# Nanobody substitutions at an interface with aminopeptidase N

The target is aminopeptidase N from Mycobacteriales: MQRDPTAAGKRHAAQARAARPQFVVKDEAFTTVVEDDTLANATGRAMIAGIAAPGQGELLKPFARRYFQAIPGVWARRSGEVAQSVVIGLYPHWDISEQGITAAEEFLSDPEVPPALRRLVLEGQAAVQRSLRARNFDADG

The starting nanobody, numbered sequentially along its chain, is: QVQLVESGGGLVQVGGSLRLSCVVSGSGFSLSNVGWYRQAPGKRREMVADINLFGSTNYAGSVKGRFTISRDNAKKTSYLQMNNVKPEDTGVYYCRLTYFKEYWGQGTQVTVSS

A model of the two together, with the target as the first chain:
């Protein structure tokens, strides 16, 4: 079996580039992932991993709303595998806030949301709710 | 349910203008891409213009400079302004909405007379 070693190098470069902690880098990578229907699946997953690099929550705050704006189109246009990778990988886990939980609730209130997508978004919301409860533990409510 | 209704079609003279409307009912207009397509008798349906949820537009080469697509999210409506119409613009014009899937209207007839 012949492998293309430059393909792995290109994926690593795509991830490293998207991991750079600069808004313009995140903006370009996010836009490419959600809008470029010709993007190869492996490259897209690498870019998603870079965007979601740990420790960049402040930088990523504006992308939480953009996620919910973008995923209907991703779901409609991309293959099921790619769409699921985007929905799971870009879920705004960094947005640990009541606003983030409400944004997911507003999205899920739409009866047009397909069942499989609904489940994935609910899983992401639940993770954020658990993180928010942990943060509020010290409030002695 | 999401439904689309086109209107504004009719008879127009060569060189004239016409504005088509696509009114969307149901959810999701502001999160959707909108496209206008047309089909002449005996031909395939072809893209005319589209506008994404962010307002970015694309046009078929045959209509660029003459047609303008727009959207009004408050009214859940897309418009296709057709200026300087030509006989080859004759056909049924369809609105397409892409949300979680594709939705199509029933079409509105445009006939360009000399």
């Amino acid at each position: 079996m012949q492998r293309d070693p430059t393909a792995a190098g290109k994926r690593h470069a795509a991830q490293a580039r998207a991991a750079r902690p600069q808004f313009v880098v995140k903006d370009e990578a996010f836009t490419t992932v959600v809008e470029d229907d010709t993007l190869a699946n492996a490259t897209g997953r690498a870019m998603i991993a870079g965007i979601a690099a740990p420790g960049q929550g402040e930088l990523l705050k504006p992308f939480a709303r953009r996620y919910f704006q973008a995923i209907p189109g991703v779901w409609a246009r991309r293959s099921g595998e790619v769409a699921q990778s985007v929905v799971i990988g870009l879920y705004p886990h960094w947005d640990i806030s009541e606003q983030g939980i409400t944004a997911a609730e507003e999205f899920l209130s739409d009866p047009e949301v397909p069942p499989a997508l609904r489940r994935l978004v609910l899983e992401g919301q639940a993770a954020v709710q658990r993180s928010l409860r942990a943060r509020n533990f010290d409030a002695d409510g | 349910q999401v439904q689309l209704v086109e209107s504004g079609g009719g008879l127009v003279q060569v060189g004239g203008s016409l504005r088509l409307s696509c009114v969307v009912s149901g959810s999701g207009f502001s999160l959707s891409n909108v496209g206008w397509y047309r089909q002449a008798p005996g031909k395939r349906r072809e893209m005319v213009a589209d506008i994404n949820l962010f307002g970015s537009t694309n046009y078929a080469g045959s209509v660029k400079g003459r047609f303008t697509i727009s959207r009004d999210n408050a009214k859940k409506t897309s418009y296709l302004q057709m200026n300087n119409v030509k006989p080859e613009d004759t056909g049924v014009y369809y609105c397409r909405l892409t949300y979680f899937k594709e939705y199509w209207g029933q079409g509105t007839q445009v006939t360009v007379s000399s």

None of these binders has been made or tested; structures and outcomes alike are computed predictions.

## CDR3 and its neighbouring loops

Tyr103His, within the binder's CDR3, is predicted to disfavor binding relative to the starting design. The tyrosine hydrogen-bonds to target Glu112, whereas the histidine variant cannot be placed reliably on the target. The shorter side chain may fail to reach the carboxylate.

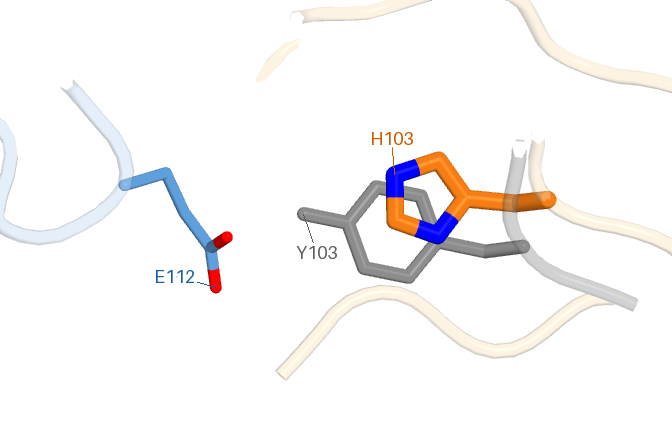
Tyr103His beside target Glu112, with the old side chain gray, the new one orange and target residues blue. Only one of the repeated predictions is pictured each time, with dashes for its possible hydrogen bonds; the discussion ignores those that don't recur across predictions.

Upon the combined substitutions Leu31Tyr, Phe54Asn and Tyr99Phe, one in each CDR, the complex is expected to form far less readily. Originally, binder Leu31 rests on target Gln69, binder Phe54 grazes target Glu35 and Gln69, and binder Tyr99 lies against target Pro72, Asp110 and Glu112, hydrogen-bonding to the aspartate. The variant has no dependable binding geometry, and no single substitution can be blamed.

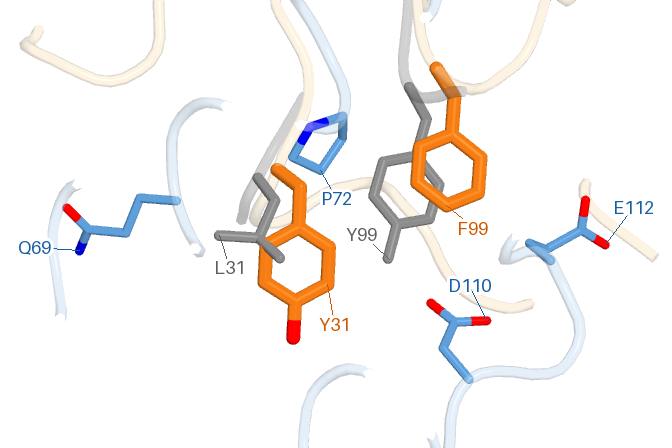
Tyr99Phe and Leu31Tyr laid onto the earlier pose, with target Gln69, Pro72, Asp110 and Glu112.

When introduced into CDR3 of the starting design, Thr98Leu improves predicted binding, and this variant becomes the running best. Threonine only brushes Ala76 and Arg77 on a target helix, while leucine settles against both, and binder Tyr103 gains packing against target Glu112. A larger, nonpolar side chain probably suits the alanine methyl and the arginine's aliphatic stem.

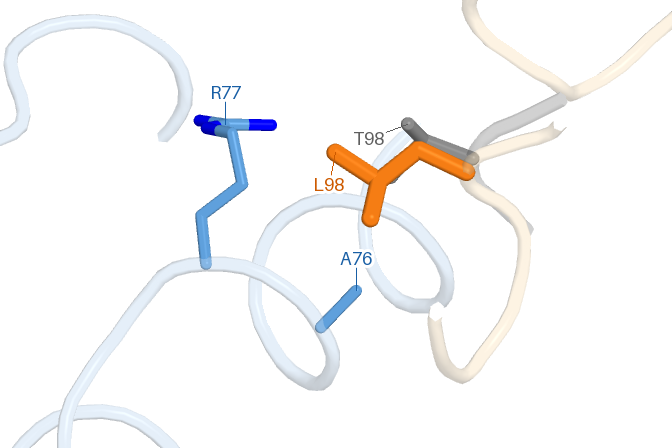
Thr98Leu with target Ala76 and Arg77.

Tyr99Arg, next door in CDR3, strongly disfavors modelled binding. The tyrosine touches target Pro72 and Glu112 and hydrogen-bonds to Asp110; with arginine, no convincing complex emerges. A positive charge near these acidic residues is apparently no replacement for the ring and its hydroxyl.

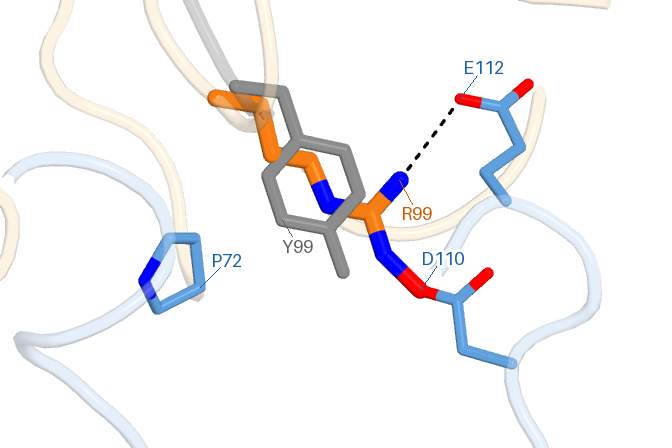
Tyr99Arg with target Pro72, Asp110 and Glu112.

## Aliphatic side chains along the target helix

Upon Leu53Val in CDR2, the complex is predicted to form more readily, and the substitution joins the running best. Valine sits against target Gln69, which leucine only skims. Binder Leu31 gains contact with target Phe107, binder Phe54 meets target Arg66, and binder Asn52 hydrogen-bonds to target Glu35, although binder Val2 and Tyr103 lose their packing against target Glu112. The shorter side chain may let CDR1 and CDR2 seat more closely.

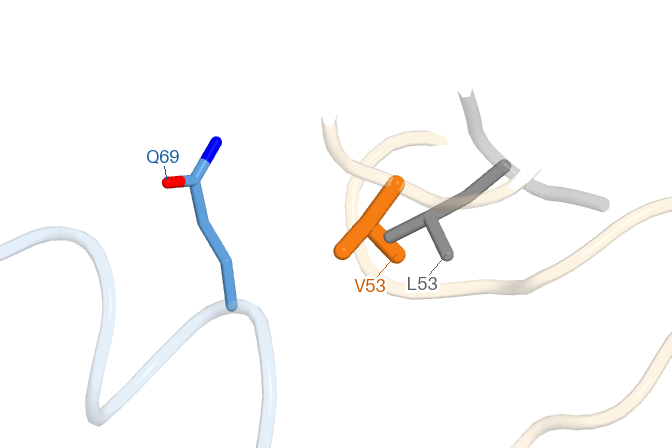
Leu53Val with target Gln69.

When introduced into this binder, Leu98Ile has essentially no effect on computed binding, so leucine stays. Its packing against target Ala76 and Arg77 gives way to glancing contacts with these residues and Gly73. Hydrophobic bulk may matter more here than the exact fit.

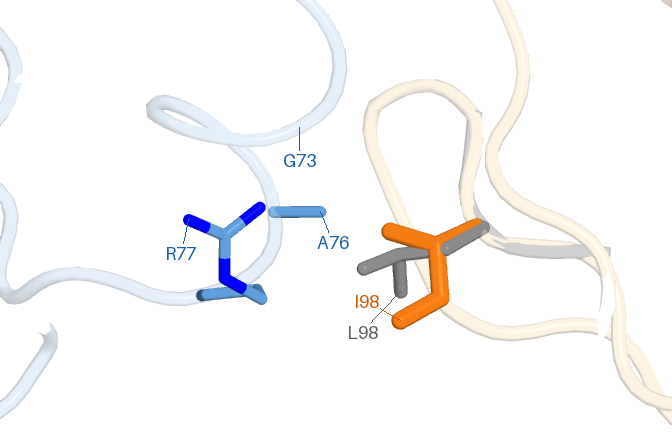
Leu98Ile with target Gly73, Ala76 and Arg77.

## The aromatic residues of CDR2 and CDR3

Phe100Tyr, within CDR3, is predicted to disfavor binding strongly. The phenylalanine nestles among target Pro72, Phe107, Glu112, Val113, Pro114 and Leu117, with a main-chain hydrogen bond to Pro72. Tyrosine loses that bond and the Phe107 contact while picking up target Trp75, and binder Leu31 gains target Pro72. This largely nonpolar pocket seems to accommodate the extra hydroxyl poorly.

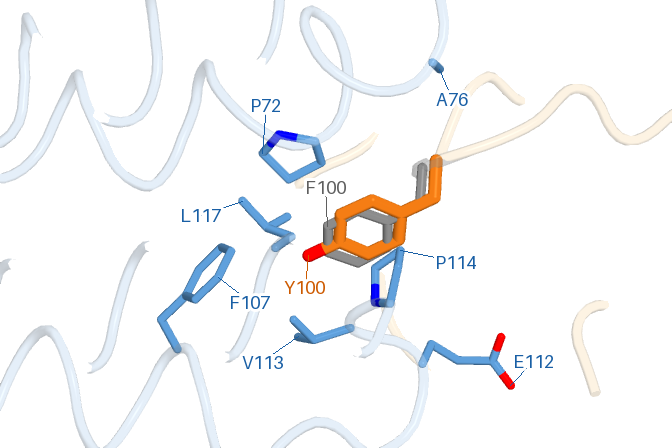
Phe100Tyr among target Pro72, Ala76, Phe107, Glu112, Val113, Pro114 and Leu117.

Upon Tyr99Phe alone, the modelled complex forms less readily. The ring still lies against target Pro72, Asp110 and Glu112, but the hydrogen bond to Asp110 is gone. Since only the hydroxyl is removed, that bond is the likely difference.

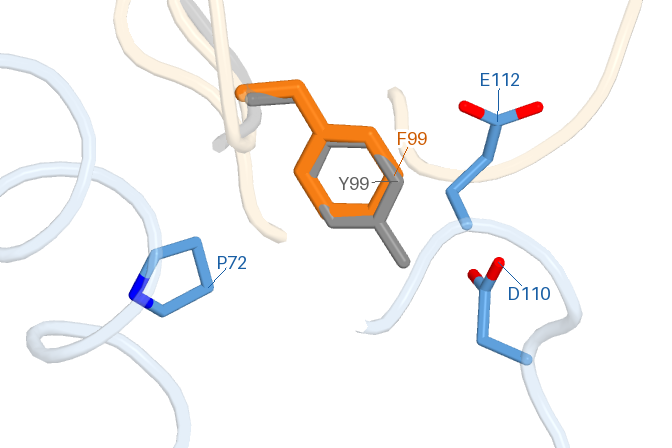
Tyr99Phe with target Pro72, Asp110 and Glu112.

When introduced into CDR2, Phe54Leu greatly impairs predicted binding. Phenylalanine covers Arg66, Gln69 and Ala70 on the target helix, whereas leucine keeps no persistent contact, and binder Val2 regaining target Glu112 does not compensate. The ring's reach and flat face are probably what this surface needs.

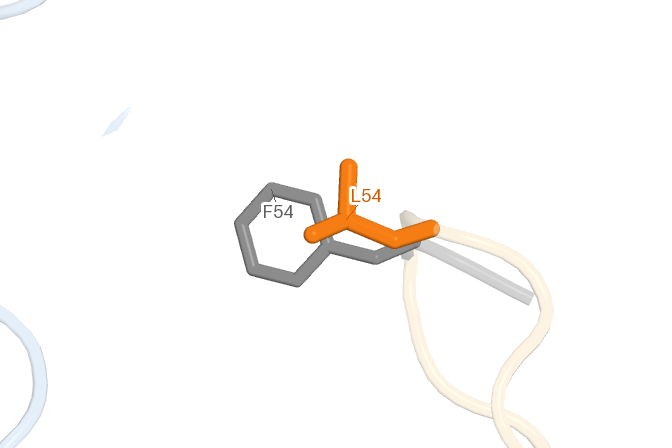
Phe54Leu, with the old binder laid onto the new pose and no target residue near enough to draw.

Phe100Lys, back in CDR3, is expected to disfavor binding heavily. Phenylalanine fills the pocket between target Pro72, Phe107, Leu117 and the Glu112 to Pro114 loop, but the lysine variant finds no well-defined placement. Burying a charge there, while giving up the ring, is presumably costly.

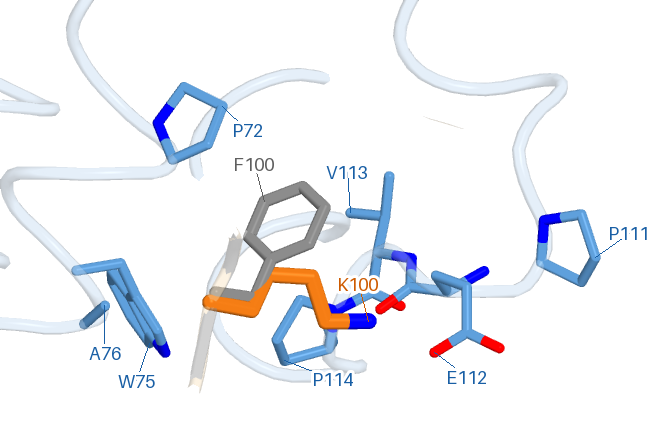
Phe100Lys laid onto the earlier pose, with target Pro72, Trp75, Ala76 and Pro111 to Pro114.

Upon Tyr99Glu, the computed complex forms far less readily. The binder docks differently: its residue 99 leaves target Pro72, Asp110 and Glu112 to touch target Glu35 and form a salt bridge with Arg77. Repulsion from the acidic loop plausibly drives the move, and a new salt bridge need not mean a better interface.

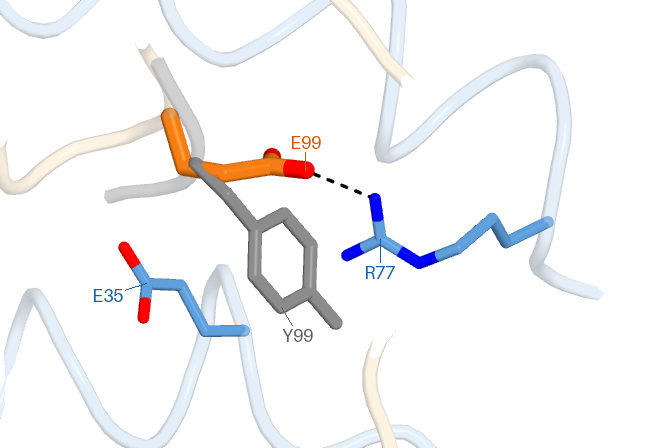
Tyr99Glu with target Glu35 and Arg77, the old binder laid onto the new pose.

## CDR1 and the target's acidic loop

When introduced together into CDR1, Gly28Asn, Leu31Arg and Ser32Val greatly improve predicted binding, and all three enter the running best. Leucine touches target Gln69 and Phe107. Arginine keeps these, adds target Phe68 and Pro72, hydrogen-bonds to the Phe68 backbone and forms a salt bridge with target Glu106. Its long stem can pack while its charged tip reaches polar partners.

Binder residue 28 loses a faint contact with target Asp110, and residue 32 has no lasting contact before or after. Target Asp110 also loses its hydrogen bond from binder Ser27 and its packing with binder Tyr99, while binder Val2 regains target Glu112. The contacts point to the arginine, but this variant cannot apportion the credit.

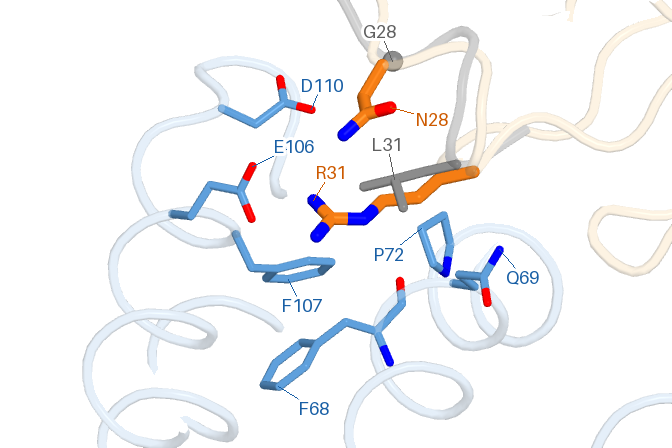
Leu31Arg and Gly28Asn with target Phe68, Gln69, Pro72, Glu106, Phe107 and Asp110.

Tyr99Pro, within CDR3 of this new running best, strongly disfavors modelled binding. Tyrosine still contacts target Pro72 and Glu112 and hydrogen-bonds to Asp110, whereas the proline variant's position is uncertain. Proline lacks both the aromatic ring and the hydroxyl, and may also distort the loop.

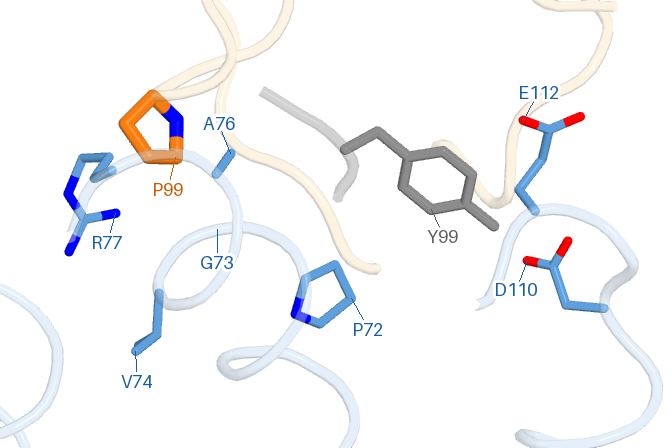
Tyr99Pro laid onto the earlier pose, with target residues including Pro72, Arg77, Asp110 and Glu112.

Upon Tyr99Phe in this background, the complex is predicted to form far less readily. Without the hydroxyl that bonds to target Asp110, there is now no reliable docking at all. The bond may matter more once binder Ser27 no longer holds the same aspartate.

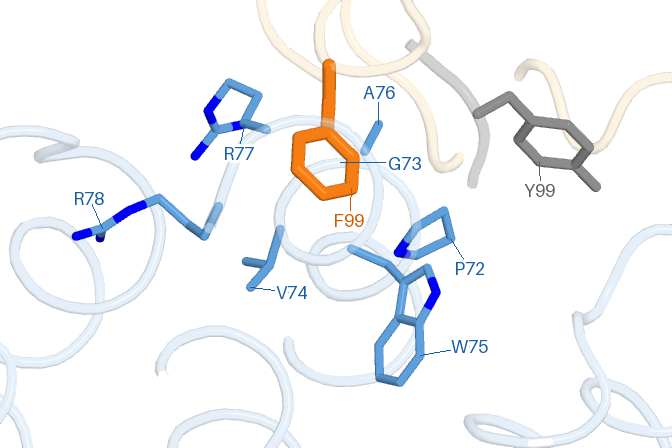
Tyr99Phe laid onto the earlier pose, with target Pro72 through Arg78.

## Polar contacts across the CDRs

When introduced together, Asn52Lys in CDR2 and Leu98Ile and Lys101Arg in CDR3 impair computed binding. The binder shifts to another pose, in which its residue 52 trades a hydrogen bond with target Glu35 for a light touch on Asp110, and its residue 98 leaves target Ala76 and Arg77. Where binder Lys101 grazes target Ala76, arginine forms a salt bridge with target Asp27 and a hydrogen bond with target Thr31, but approaches the like charge of target Arg66. The individual effects cannot be separated.

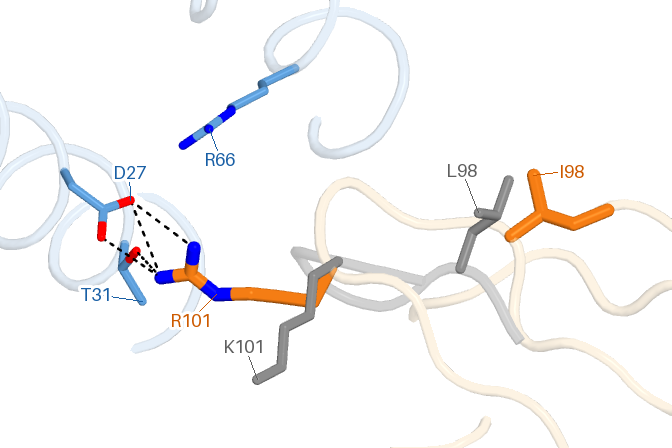
Lys101Arg and Leu98Ile with target Asp27, Thr31 and Arg66, the old binder laid onto the new pose.

Tyr99Asn, within CDR3, is expected to disfavor binding strongly. No trustworthy arrangement replaces the tyrosine's contacts with target Pro72, Asp110 and Glu112. Asparagine can donate a hydrogen bond, but is probably too short to span this site.

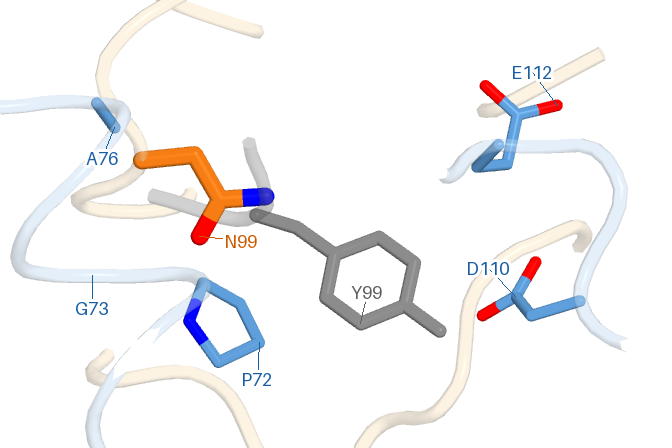
Tyr99Asn laid onto the earlier pose, with target Pro72, Gly73, Ala76, Asp110 and Glu112.

Upon Asn52Asp in CDR2, the modelled complex forms about as readily, and asparagine stays. The hydrogen bond to target Glu35 becomes a close contact between like charges. One would expect a penalty, and the contacts do not explain its absence.

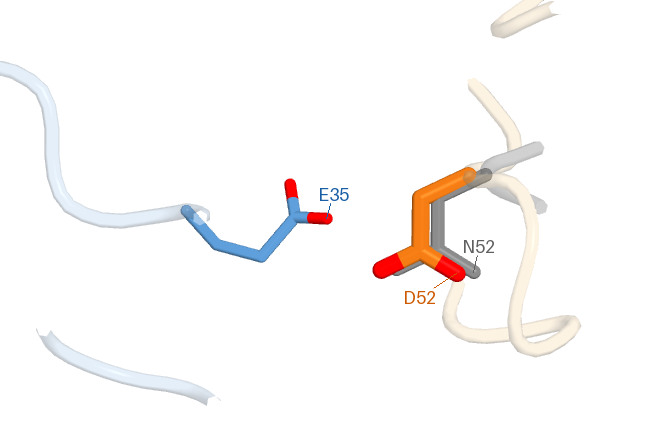
Asn52Asp with target Glu35.

When introduced into CDR1, Arg31Tyr impairs predicted binding. Tyrosine retains target Gln69, Pro72 and Phe107, but loses the Glu106 salt bridge and both the packing and the backbone hydrogen bond at Phe68. Binder Tyr99 also slips off target Pro72. This suggests that arginine's charged tip adds something that bulk alone does not.

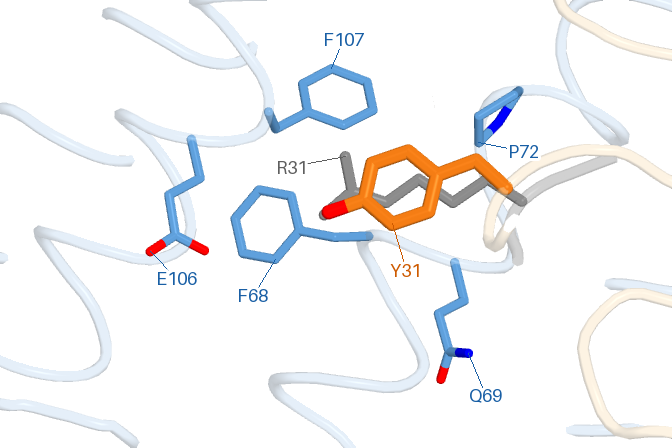
Arg31Tyr with target Phe68, Gln69, Pro72, Glu106 and Phe107.

## The interface as a whole

The best design, predicted to bind far better than the start, carries Gly28Asn, Leu31Arg, Ser32Val, Leu53Val and Thr98Leu: QVQLVESGGGLVQVGGSLRLSCVVSGSNFSRVNVGWYRQAPGKRREMVADINVFGSTNYAGSVKGRFTISRDNAKKTSYLQMNNVKPEDTGVYYCRLLYFKEYWGQGTQVTVSS

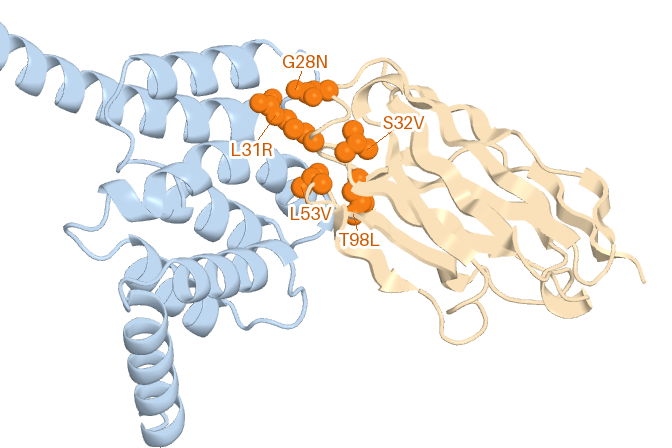
The final complex, with the target pale blue, the binder pale orange and side chains that differ from the start as orange spheres.

The predictions favor a binder built around aromatic residues: Phe100 in the target's nonpolar pocket by Pro72 and Phe107, Tyr99 offering its hydroxyl to target Asp110, Phe54 on the target helix at Arg66 to Ala70, and Tyr103 bonding to target Glu112. Around these, they favor arginine at binder position 31, reaching target Glu106 and the Phe68 backbone, a compact valine at binder position 53, and leucine or isoleucine at 98. Binder position 52 accepts asparagine or aspartate.

The changes to avoid in the binder, on these predictions, are a hydroxyl or positive charge at 100, loss of the ring at 54, histidine at 103, and every tested replacement of Tyr99, even phenylalanine.